Client: The target is an ester cyclase from Streptosporangiaceae: MSDLWAVKRQLADALNEHNLEAVLEVFSPDAVLVSPFGVAEGHEQIGWMYEQVFRSFPDFQLIVWYEATACDAPMMVEWTATGTHLGPILLPDGREMEATNRPVTFRGTCASFVEDGKIKTHREYFDQLELYTQLGLGLAEVAS

The starting antibody Fv is: VH: QVQLTESGPGLVAPSQSLSITCTVSGFKLSLSSIHWVRQPPGKGLEWLVVIFLAGQTVYNSALKSRLSISKDNSKSQVFLKMNSLQTDDTAMYYCARGGRLSYWGQGTTLTVSS VL: DIELTQSPATLSVTPGDSVSLSCRASQSINSPLHWYQQKSHESPRLLIKYANQLESGIPSRFSGSGSGTDFTLSINSVETEDFGMYFCQQMFSLPYTFGGGTKLEIK

The predicted pose of the binder on its target:
Amino acid sequence: MSDLWAVKRQLADALNEHNLEAVLEVFSPDAVLVSPFGVAEGHEQIGWMYEQVFRSFPDFQLIVWYEATACDAPMMVEWTATGTHLGPILLPDGREMEATNRPVTFRGTCASFVEDGKIKTHREYFDQLELYTQLGLGLAEVAS
Amino acid sequence: QVQLTESGPGLVAPSQSLSITCTVSGFKLSLSSIHWVRQPPGKGLEWLVVIFLAGQTVYNSALKSRLSISKDNSKSQVFLKMNSLQTDDTAMYYCARGGRLSYWGQGTTLTVSS
Amino acid sequence: DIELTQSPATLSVTPGDSVSLSCRASQSINSPLHWYQQKSHESPRLLIKYANQLESGIPSRFSGSGSGTDFTLSINSVETEDFGMYFCQQMFSLPYTFGGGTKLEIK
Repeated sequence: MSDLWAVKRQLADALNEHNLEAVLEVFSPDAVLVSPFGVAEGHEQIGWMYEQVFRSFPDFQLIVWYEATACDAPMMVEWTATGTHLGPILLPDGREMEATNRPVTFRGTCASFVEDGKIKTHREYFDQLELYTQLGLGLAEVAS
Repeated sequence: QVQLTESGPGLVAPSQSLSITCTVSGFKLSLSSIHWVRQPPGKGLEWLVVIFLAGQTVYNSALKSRLSISKDNSKSQVFLKMNSLQTDDTAMYYCARGGRLSYWGQGTTLTVSS
Repeated sequence: DIELTQSPATLSVTPGDSVSLSCRASQSINSPLHWYQQKSHESPRLLIKYANQLESGIPSRFSGSGSGTDFTLSINSVETEDFGMYFCQQMFSLPYTFGGGTKLEIK
């Protein structure tokens, strides 16, 4: 029990130090991360994904509510992320949006399955519309 | 292990320029953010600037026109420059690491006096 | 810019007393409110991160609380090594800012 929650606290601490090496040490070498940004398998892809977060929001901060659930298999938490859009962001349609210098605050939840003291499966859930409207984007109808 | 060391000229005349260097060890500069903070004698802390992992910079609004920051990841060095020095720029200058300032250098004193 | 107002400016206490130091923000901040200690002739040292999380290696007599605009650093049973300056800092919104400081001194 305490070992599982220690892994989640290590991840948040590493993210808040902007320490990519420490972030990857929390994940199994064959871990799978699923998020609204896509699926990342293994340290190379997971590292690239977090690199994009730090590229776009170099002041990224994560505030975690560990007591949001009592569930520990998977371990589920709620979080709030903050940052300033100071670098390019890759949009879902493949375009890059230049820095807008806008602050963002968005919320989500994640579920983590831990095996042998490392995260094996990690699933992130957040509202992309909440994020993109703060960057000055909106919904448009798909033509066709 | 993690160490930050500031070095600078010590004494500078008014209207001149300051250049100070933060040399780091025990971590990769390409994977960390570095902040500069100053403290005038007997006064509080004033945040000056950050340079982030990928090189983005954000400056204190009041000092933006006089400050510049750069880094050389291969030399583990961060460089702070300040132009048009005044006597009230006299202070201890610190560099500090992290998304929260968990590691600080010892500081280097700048005195601006003729 | 977010202004941080610390009070009191000076607090004179006897070792063994318990004290609270206040930091008030000019606008609501989420959680990135940090507390630093600075002893005479030393660099600042991080004590409390994210309002209420104790930094590794800091004695448990230090604690932090608060949210929104009102934050508190508490020291339970002050020891002689605790005398010095205490600063709060917000890292919620750029540019980052420090409070003016509270001096904790021996009575």

Consultant: All structures and outcomes here are computed predictions, with no experimental test behind them.

Client: Numbering sequentially along each chain, with H: and L: for the antibody's heavy and light chains and no prefix for the target, what does L:M91S do?

Consultant: L:Met91, in CDR-L3, has no consistent contact with the target. With serine, computed binding is about the same, so the starting design stays. L:Ser91 makes backbone and side-chain hydrogen bonds to Gln61, but heavy-chain contacts with Glu21 and Pro58 disappear, which may cancel the gain.

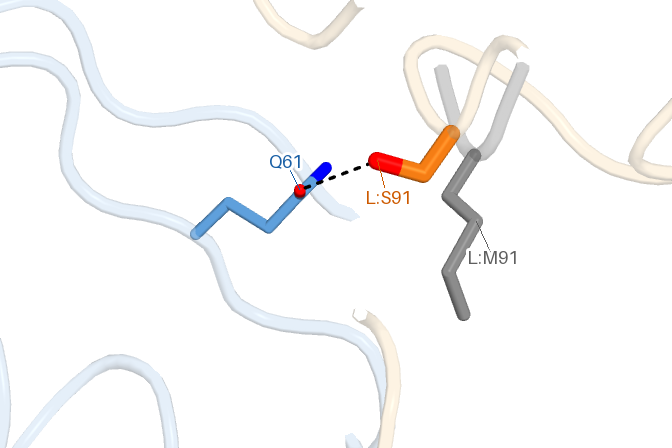
L:M91S beside target Gln61, with the old side chain gray, the new one orange and the target blue. Each close-up shows one of several predicted models, with close polar atoms joined by dashes; only those that persist from model to model count as bonds in the text.

Client: What about H:R97M?

Consultant: H:Arg97, in CDR-H3, only grazes Glu17. Predicted affinity is lower, and the mutation is dropped. Methionine finds no lasting contact. The positive charge may have helped near the acidic Glu17, or the arginine may support the shape of its own loop.

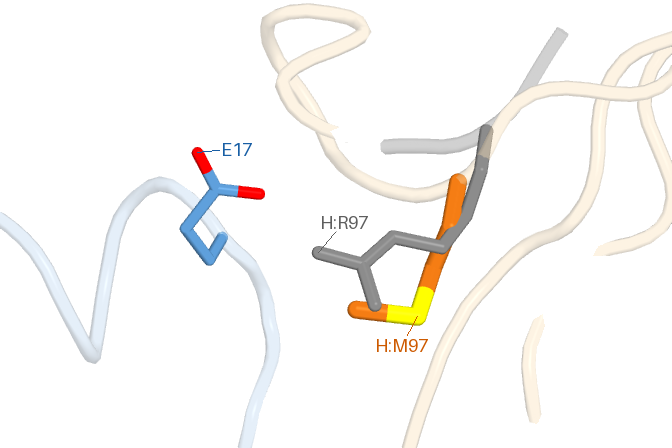
H:R97M with target Glu17.

Client: And H:F52R?

Consultant: H:Phe52, in CDR-H2, rests against Pro58 and Asp59 in a target loop. Computed binding goes down sharply, and no reliable bound arrangement emerges. An aromatic ring fits well against proline, and a flexible, charged arginine probably cannot replace that surface, even with an aspartate nearby.

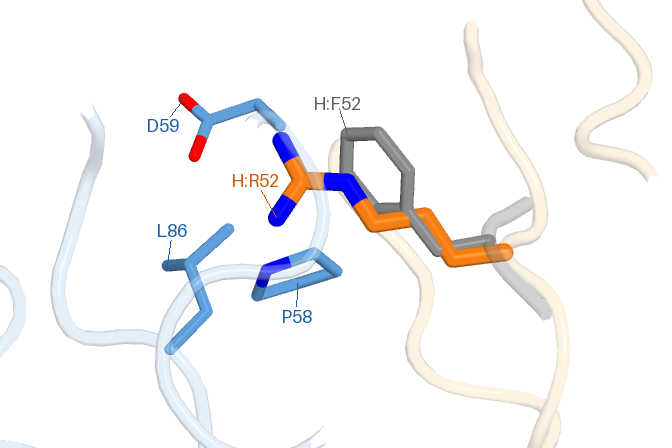
H:F52R overlaid on the earlier design's pose, with target Pro58, Asp59 and Leu86.

Client: How does H:F52H/L:L94G fare?

Consultant: This changes the same phenylalanine along with L:Leu94 in CDR-L3, which brushes Asp59, Thr84 and Leu86. Predicted affinity is much lower, and the antibody's placement becomes uncertain. Both mutations remove hydrophobic surface from this part of the interface, so either could be responsible.

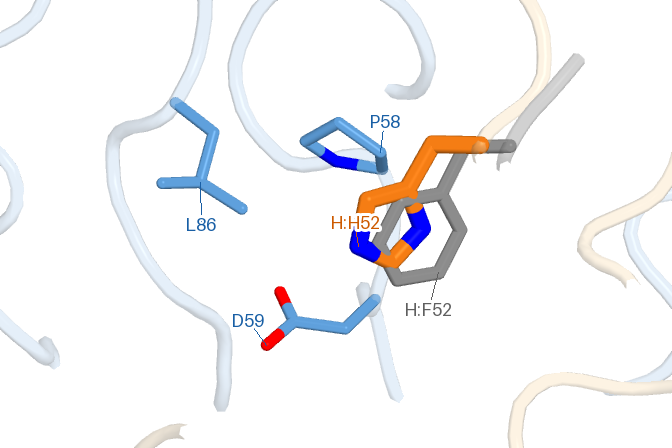
H:F52H with target Pro58, Asp59 and Leu86.

Client: What happens with H:S102W?

Consultant: H:Ser102, in CDR-H3, lies just within reach of Glu17. Computed binding goes down a long way. There is no trustworthy complex to inspect, but tryptophan may be too bulky for this spot.

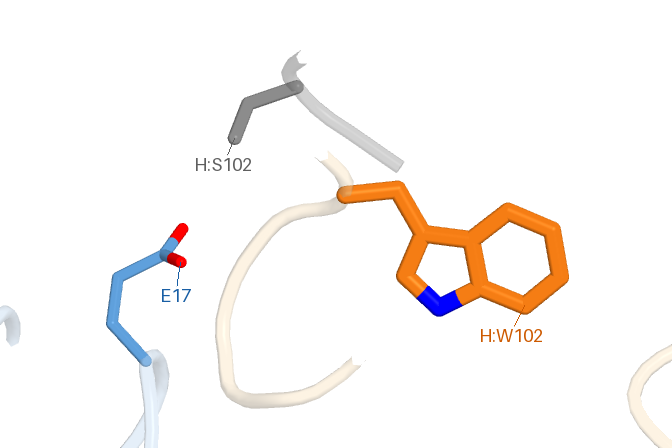
H:S102W overlaid on the earlier design's pose, near target Glu17.

Client: And L:N30G?

Consultant: L:Asn30, in CDR-L1, makes only glancing contact with Thr82. Predicted affinity is essentially unchanged, and the starting sequence remains the best design so far. Glycine has no stable contact, which suggests that the asparagine contributes little.

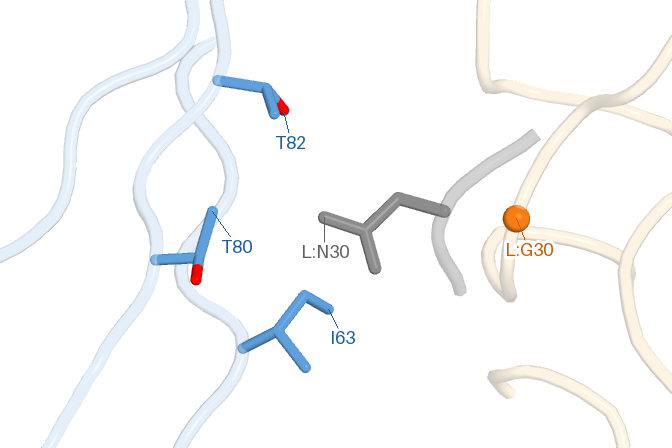
L:N30G with target Ile63, Thr80 and Thr82.

Client: What does L:P32F do?

Consultant: L:Pro32, also in CDR-L1, does not steadily touch the target. Computed binding goes up, and this variant becomes the best design so far. L:Phe32 lies across Gln61, Leu62, Ile63, Thr80 and Thr82, probably covering a strand surface that proline is too short to reach. The antibody also shifts, gaining a backbone hydrogen bond between L:Phe92 and Thr82. Meanwhile, H:Leu31 leaves Glu21, and H:Gln56 lets go of Pro58 and the Arg55 backbone.

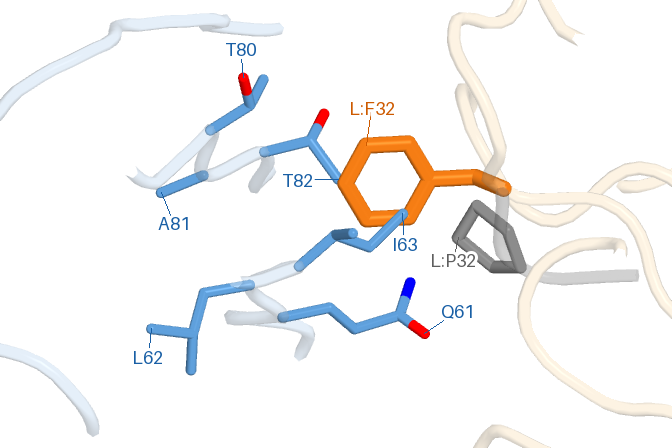
L:P32F with target Gln61, Leu62, Ile63, Thr80 and Thr82.

Client: On that background, what about H:Q56L?

Consultant: H:Gln56, in CDR-H2, now leans on Leu86 and hydrogen-bonds to its backbone. With leucine, predicted affinity is far lower. The new side chain touches Pro58 and Leu86 but cannot form that bond, and both H:Phe52 and H:Val58 lose contact with Leu86. New heavy-chain contacts with Asp13, Glu17 and His18 do not compensate. The glutamine's hydrogen bond likely holds CDR-H2 against the Leu86 loop.

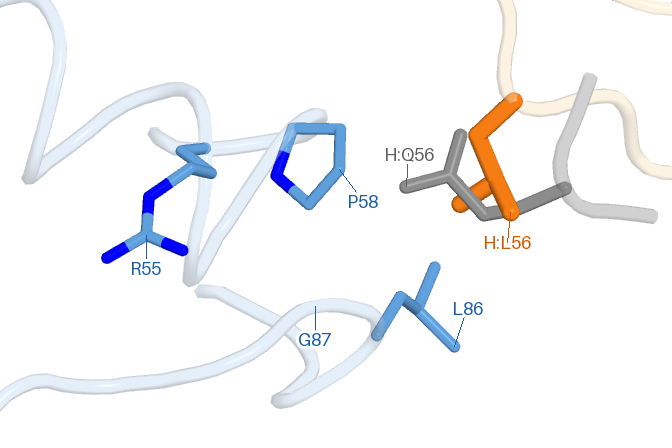
H:Q56L with target Arg55, Pro58, Leu86 and Gly87.

Client: How about L:N30D/L:S31Y?

Consultant: In CDR-L1, L:Asn30 now skims Thr80 and Thr105, while L:Ser31 skims Ile63. Computed binding goes down, so neither mutation is kept. L:Tyr31 reaches Ile63 and Trp65, and L:Asp30 hardly touches Thr80. However, L:Phe32 loses Leu62, and the backbone hydrogen bond between L:Phe92 and Thr82 breaks. The pair may unsettle its neighbors, though this variant cannot separate the two effects.

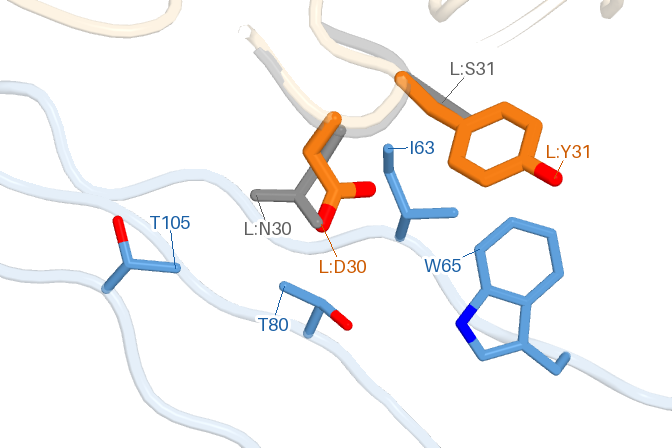
L:N30D/L:S31Y with target Ile63, Trp65, Thr80 and Thr105.

Client: And L:N30R/L:F92L?

Consultant: Along with the same asparagine, this replaces L:Phe92 in CDR-L3, which sits against Thr82 and Thr105 and has that backbone bond to Thr82. Predicted affinity is lower. L:Arg30 stays peripheral, while L:Leu92 touches Thr82 but loses Thr105 and the hydrogen bond. L:Phe32 also loses Leu62 and Thr80, and the heavy chain trades a Leu86 contact for contacts with Glu21, Arg55 and Pro58. The ring at L:92 may help seat the light chain, but the arginine could share the blame.

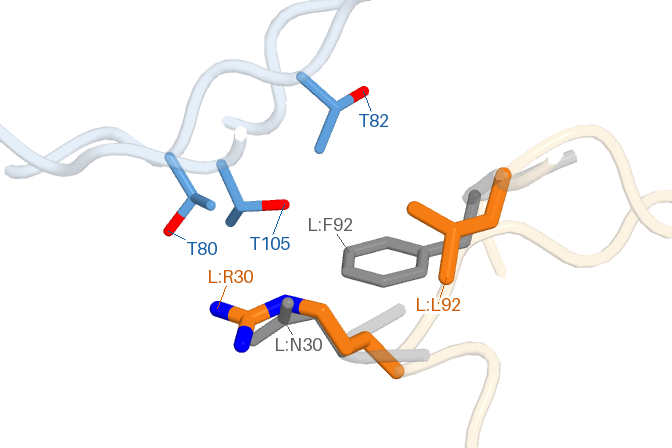
L:N30R/L:F92L with target Thr80, Thr82 and Thr105.

Client: What comes of H:G99I?

Consultant: H:Gly99, in CDR-H3, has no regular partner on the target. Predicted affinity is higher, so the mutation joins L:P32F in the best design so far. H:Ile99 nestles against His18 and Gln61, although L:Phe32 gives up Thr80. The branched hydrocarbon probably fills space that glycine leaves empty, since even polar residues offer surfaces to pack against.

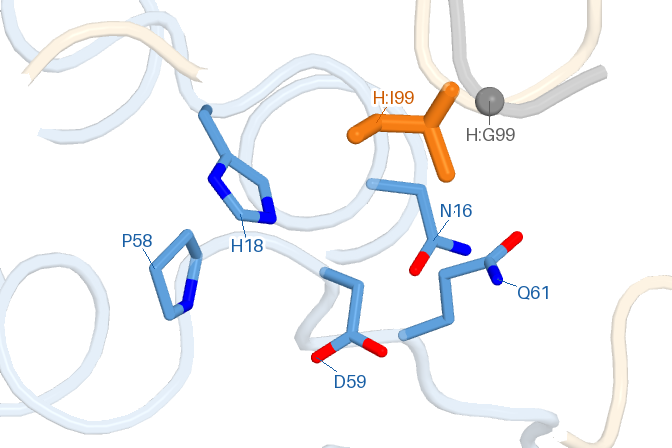
H:G99I with target Asn16, His18, Pro58, Asp59 and Gln61.

Client: What about L:N30H?

Consultant: L:Asn30 still only brushes Thr80 and Thr105. Computed binding goes down steeply, with no dependable placement of the antibody. Those faint contacts do not explain such a loss, particularly as glycine is tolerated in the starting design.

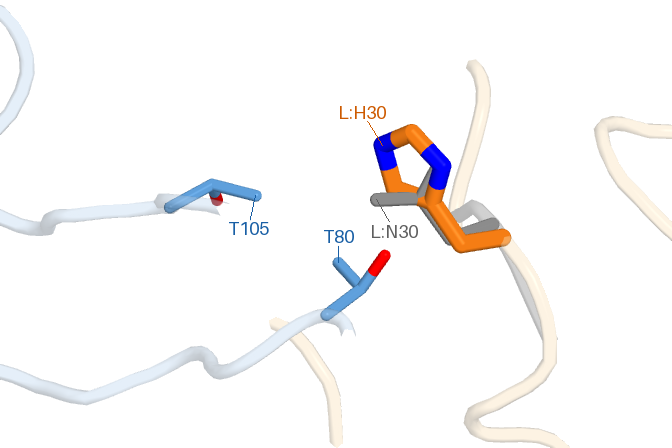
L:N30H overlaid on the earlier design's pose, with target Thr80 and Thr105.

Client: How does H:F52R behave on this background?

Consultant: H:Phe52 here contacts Leu86 as well as Pro58 and Asp59. Predicted affinity is again far lower, and no convincing complex forms. The repeat supports the idea that this patch prefers a large, nonpolar ring.

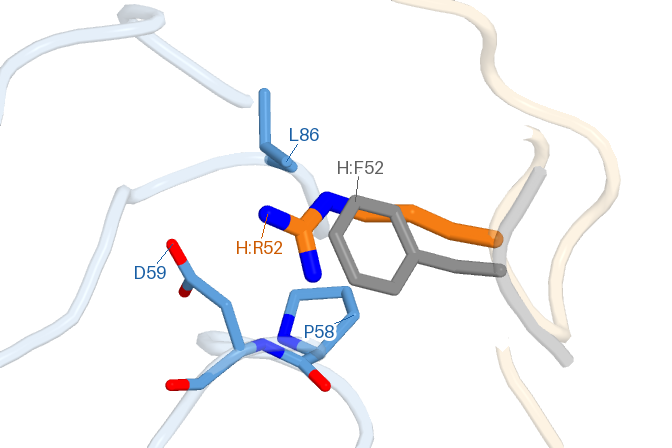
H:F52R superimposed on the earlier design's pose, beside target Pro58, Asp59 and Leu86.

Client: And H:R100K?

Consultant: H:Arg100, in CDR-H3, forms a salt bridge with Glu17 and a hydrogen bond to the Asn16 backbone, both on a target helix. Computed binding holds roughly level, so arginine stays. Lysine keeps the salt bridge without the hydrogen bond, suggesting that the positive charge matters more.

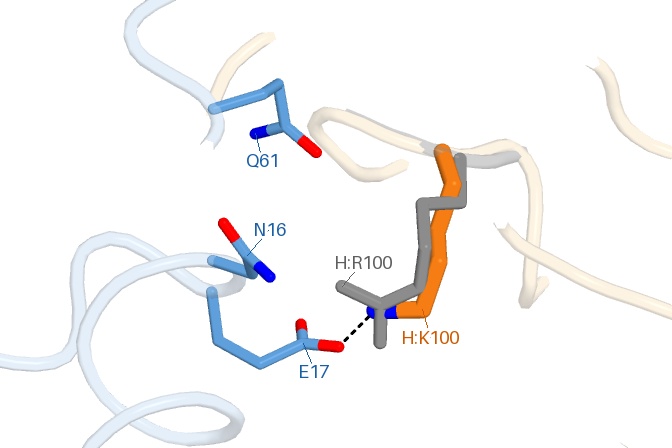
H:R100K with target Asn16, Glu17 and Gln61.

Client: What does H:G55D/L:N30I do?

Consultant: H:Gly55, in CDR-H2, has no persistent target contact, and L:Asn30 remains at the fringe of Thr80 and Thr105. Computed binding goes up, and both mutations enter the best design so far. L:Ile30 meets Trp65, while H:Asp55 still lacks a steady partner. Hydrophobic packing against the tryptophan is a plausible reason, but neither mutation appears alone, so the credit belongs to the pair.

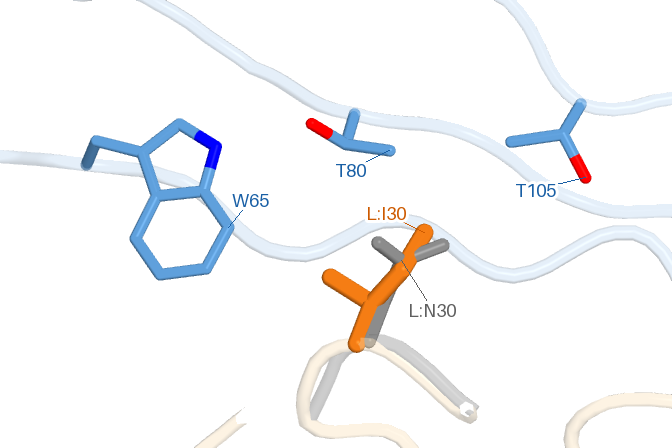
L:N30I with target Trp65, Thr80 and Thr105.

Client: What about L:S31Y by itself?

Consultant: L:Ser31 now lightly touches Ile63 and Trp65. Predicted affinity is much lower. Tyrosine presses against both, but L:Ile30 loses Trp65 and L:Phe92 loses its packing against Thr82. As in the earlier variant containing it, the large ring seems to gain contacts at its neighbors' expense.

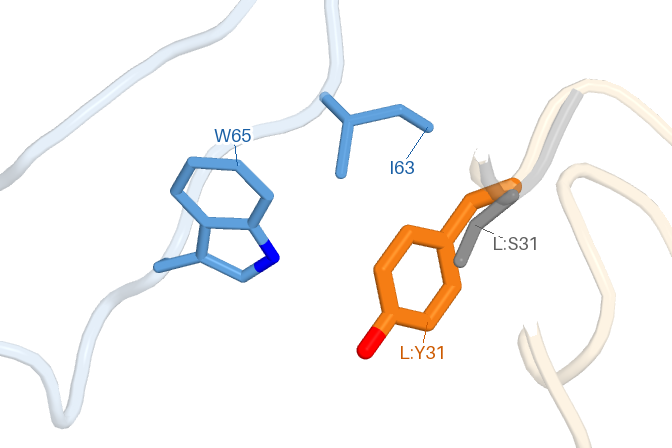
L:S31Y with target Ile63 and Trp65.

Client: And H:F52I/L:Y50F?

Consultant: H:Phe52 covers Pro58, Asp59 and Leu86. L:Tyr50, in CDR-L2, lies against Asn16, Gln61 and Ile63 and hydrogen-bonds to Gln61. Computed binding goes down heavily, leaving no credible bound structure. The variant removes both an aromatic ring and a hydrogen-bonding hydroxyl, and either loss could account for the result.

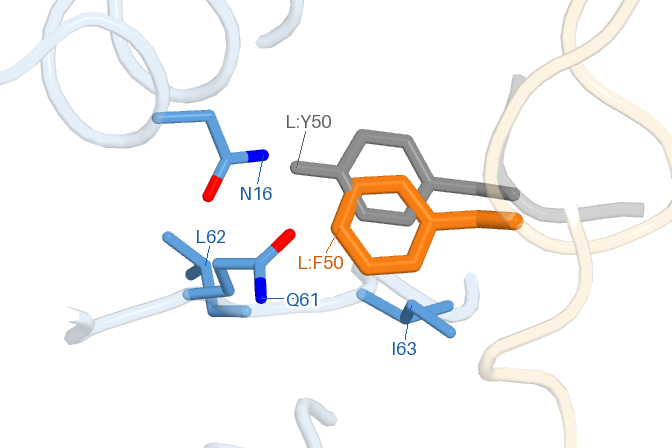
L:Y50F overlaid on the earlier design's pose, with target Asn16, Gln61, Leu62 and Ile63.

Client: Which design is best overall?

Consultant: It carries H:G55D/H:G99I/L:N30I/L:P32F. Its predicted affinity is far higher than the starting design's, and its interface is modelled with confidence. Its sequence is: VH: QVQLTESGPGLVAPSQSLSITCTVSGFKLSLSSIHWVRQPPGKGLEWLVVIFLADQTVYNSALKSRLSISKDNSKSQVFLKMNSLQTDDTAMYYCARGIRLSYWGQGTTLTVSS VL: DIELTQSPATLSVTPGDSVSLSCRASQSIISFLHWYQQKSHESPRLLIKYANQLESGIPSRFSGSGSGTDFTLSINSVETEDFGMYFCQQMFSLPYTFGGGTKLEIK

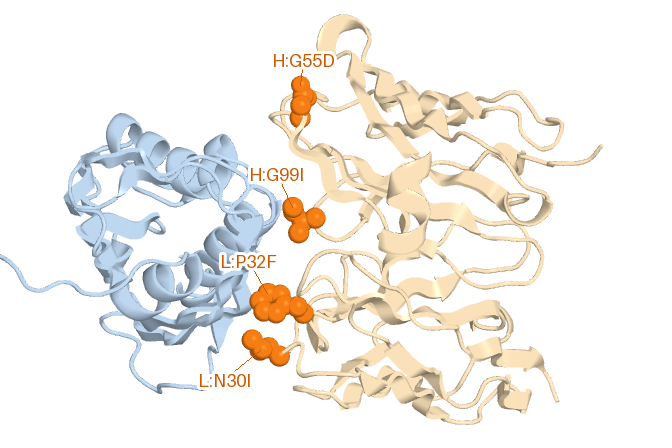
The final complex, with the target pale blue, the antibody pale orange and side chains that differ from the start as orange spheres.

Client: What does this target want from a binder?

Consultant: The predictions favor hydrophobic side chains that reach unused surface: phenylalanine at L:32 over Gln61 to Ile63 and Thr82, and isoleucine at H:99 against His18 and Gln61. They also favor isoleucine at L:30 beside Trp65, at least when paired with H:Asp55.

Around these, they favor keeping phenylalanine at H:52 against Pro58, Asp59 and Leu86, glutamine at H:56 for the Leu86 backbone, and arginine or lysine at H:100 for Glu17. L:Tyr50 at Gln61 and L:Phe92 at Thr82 also look worth keeping, though that evidence comes from paired mutations.

They disfavor arginine at H:52, leucine at H:56, methionine in place of H:Arg97, histidine at L:30, and large aromatic rings in place of L:Ser31 or H:Ser102. Added packing appears to help predicted binding when it leaves the hold on Leu86 and Thr82 intact.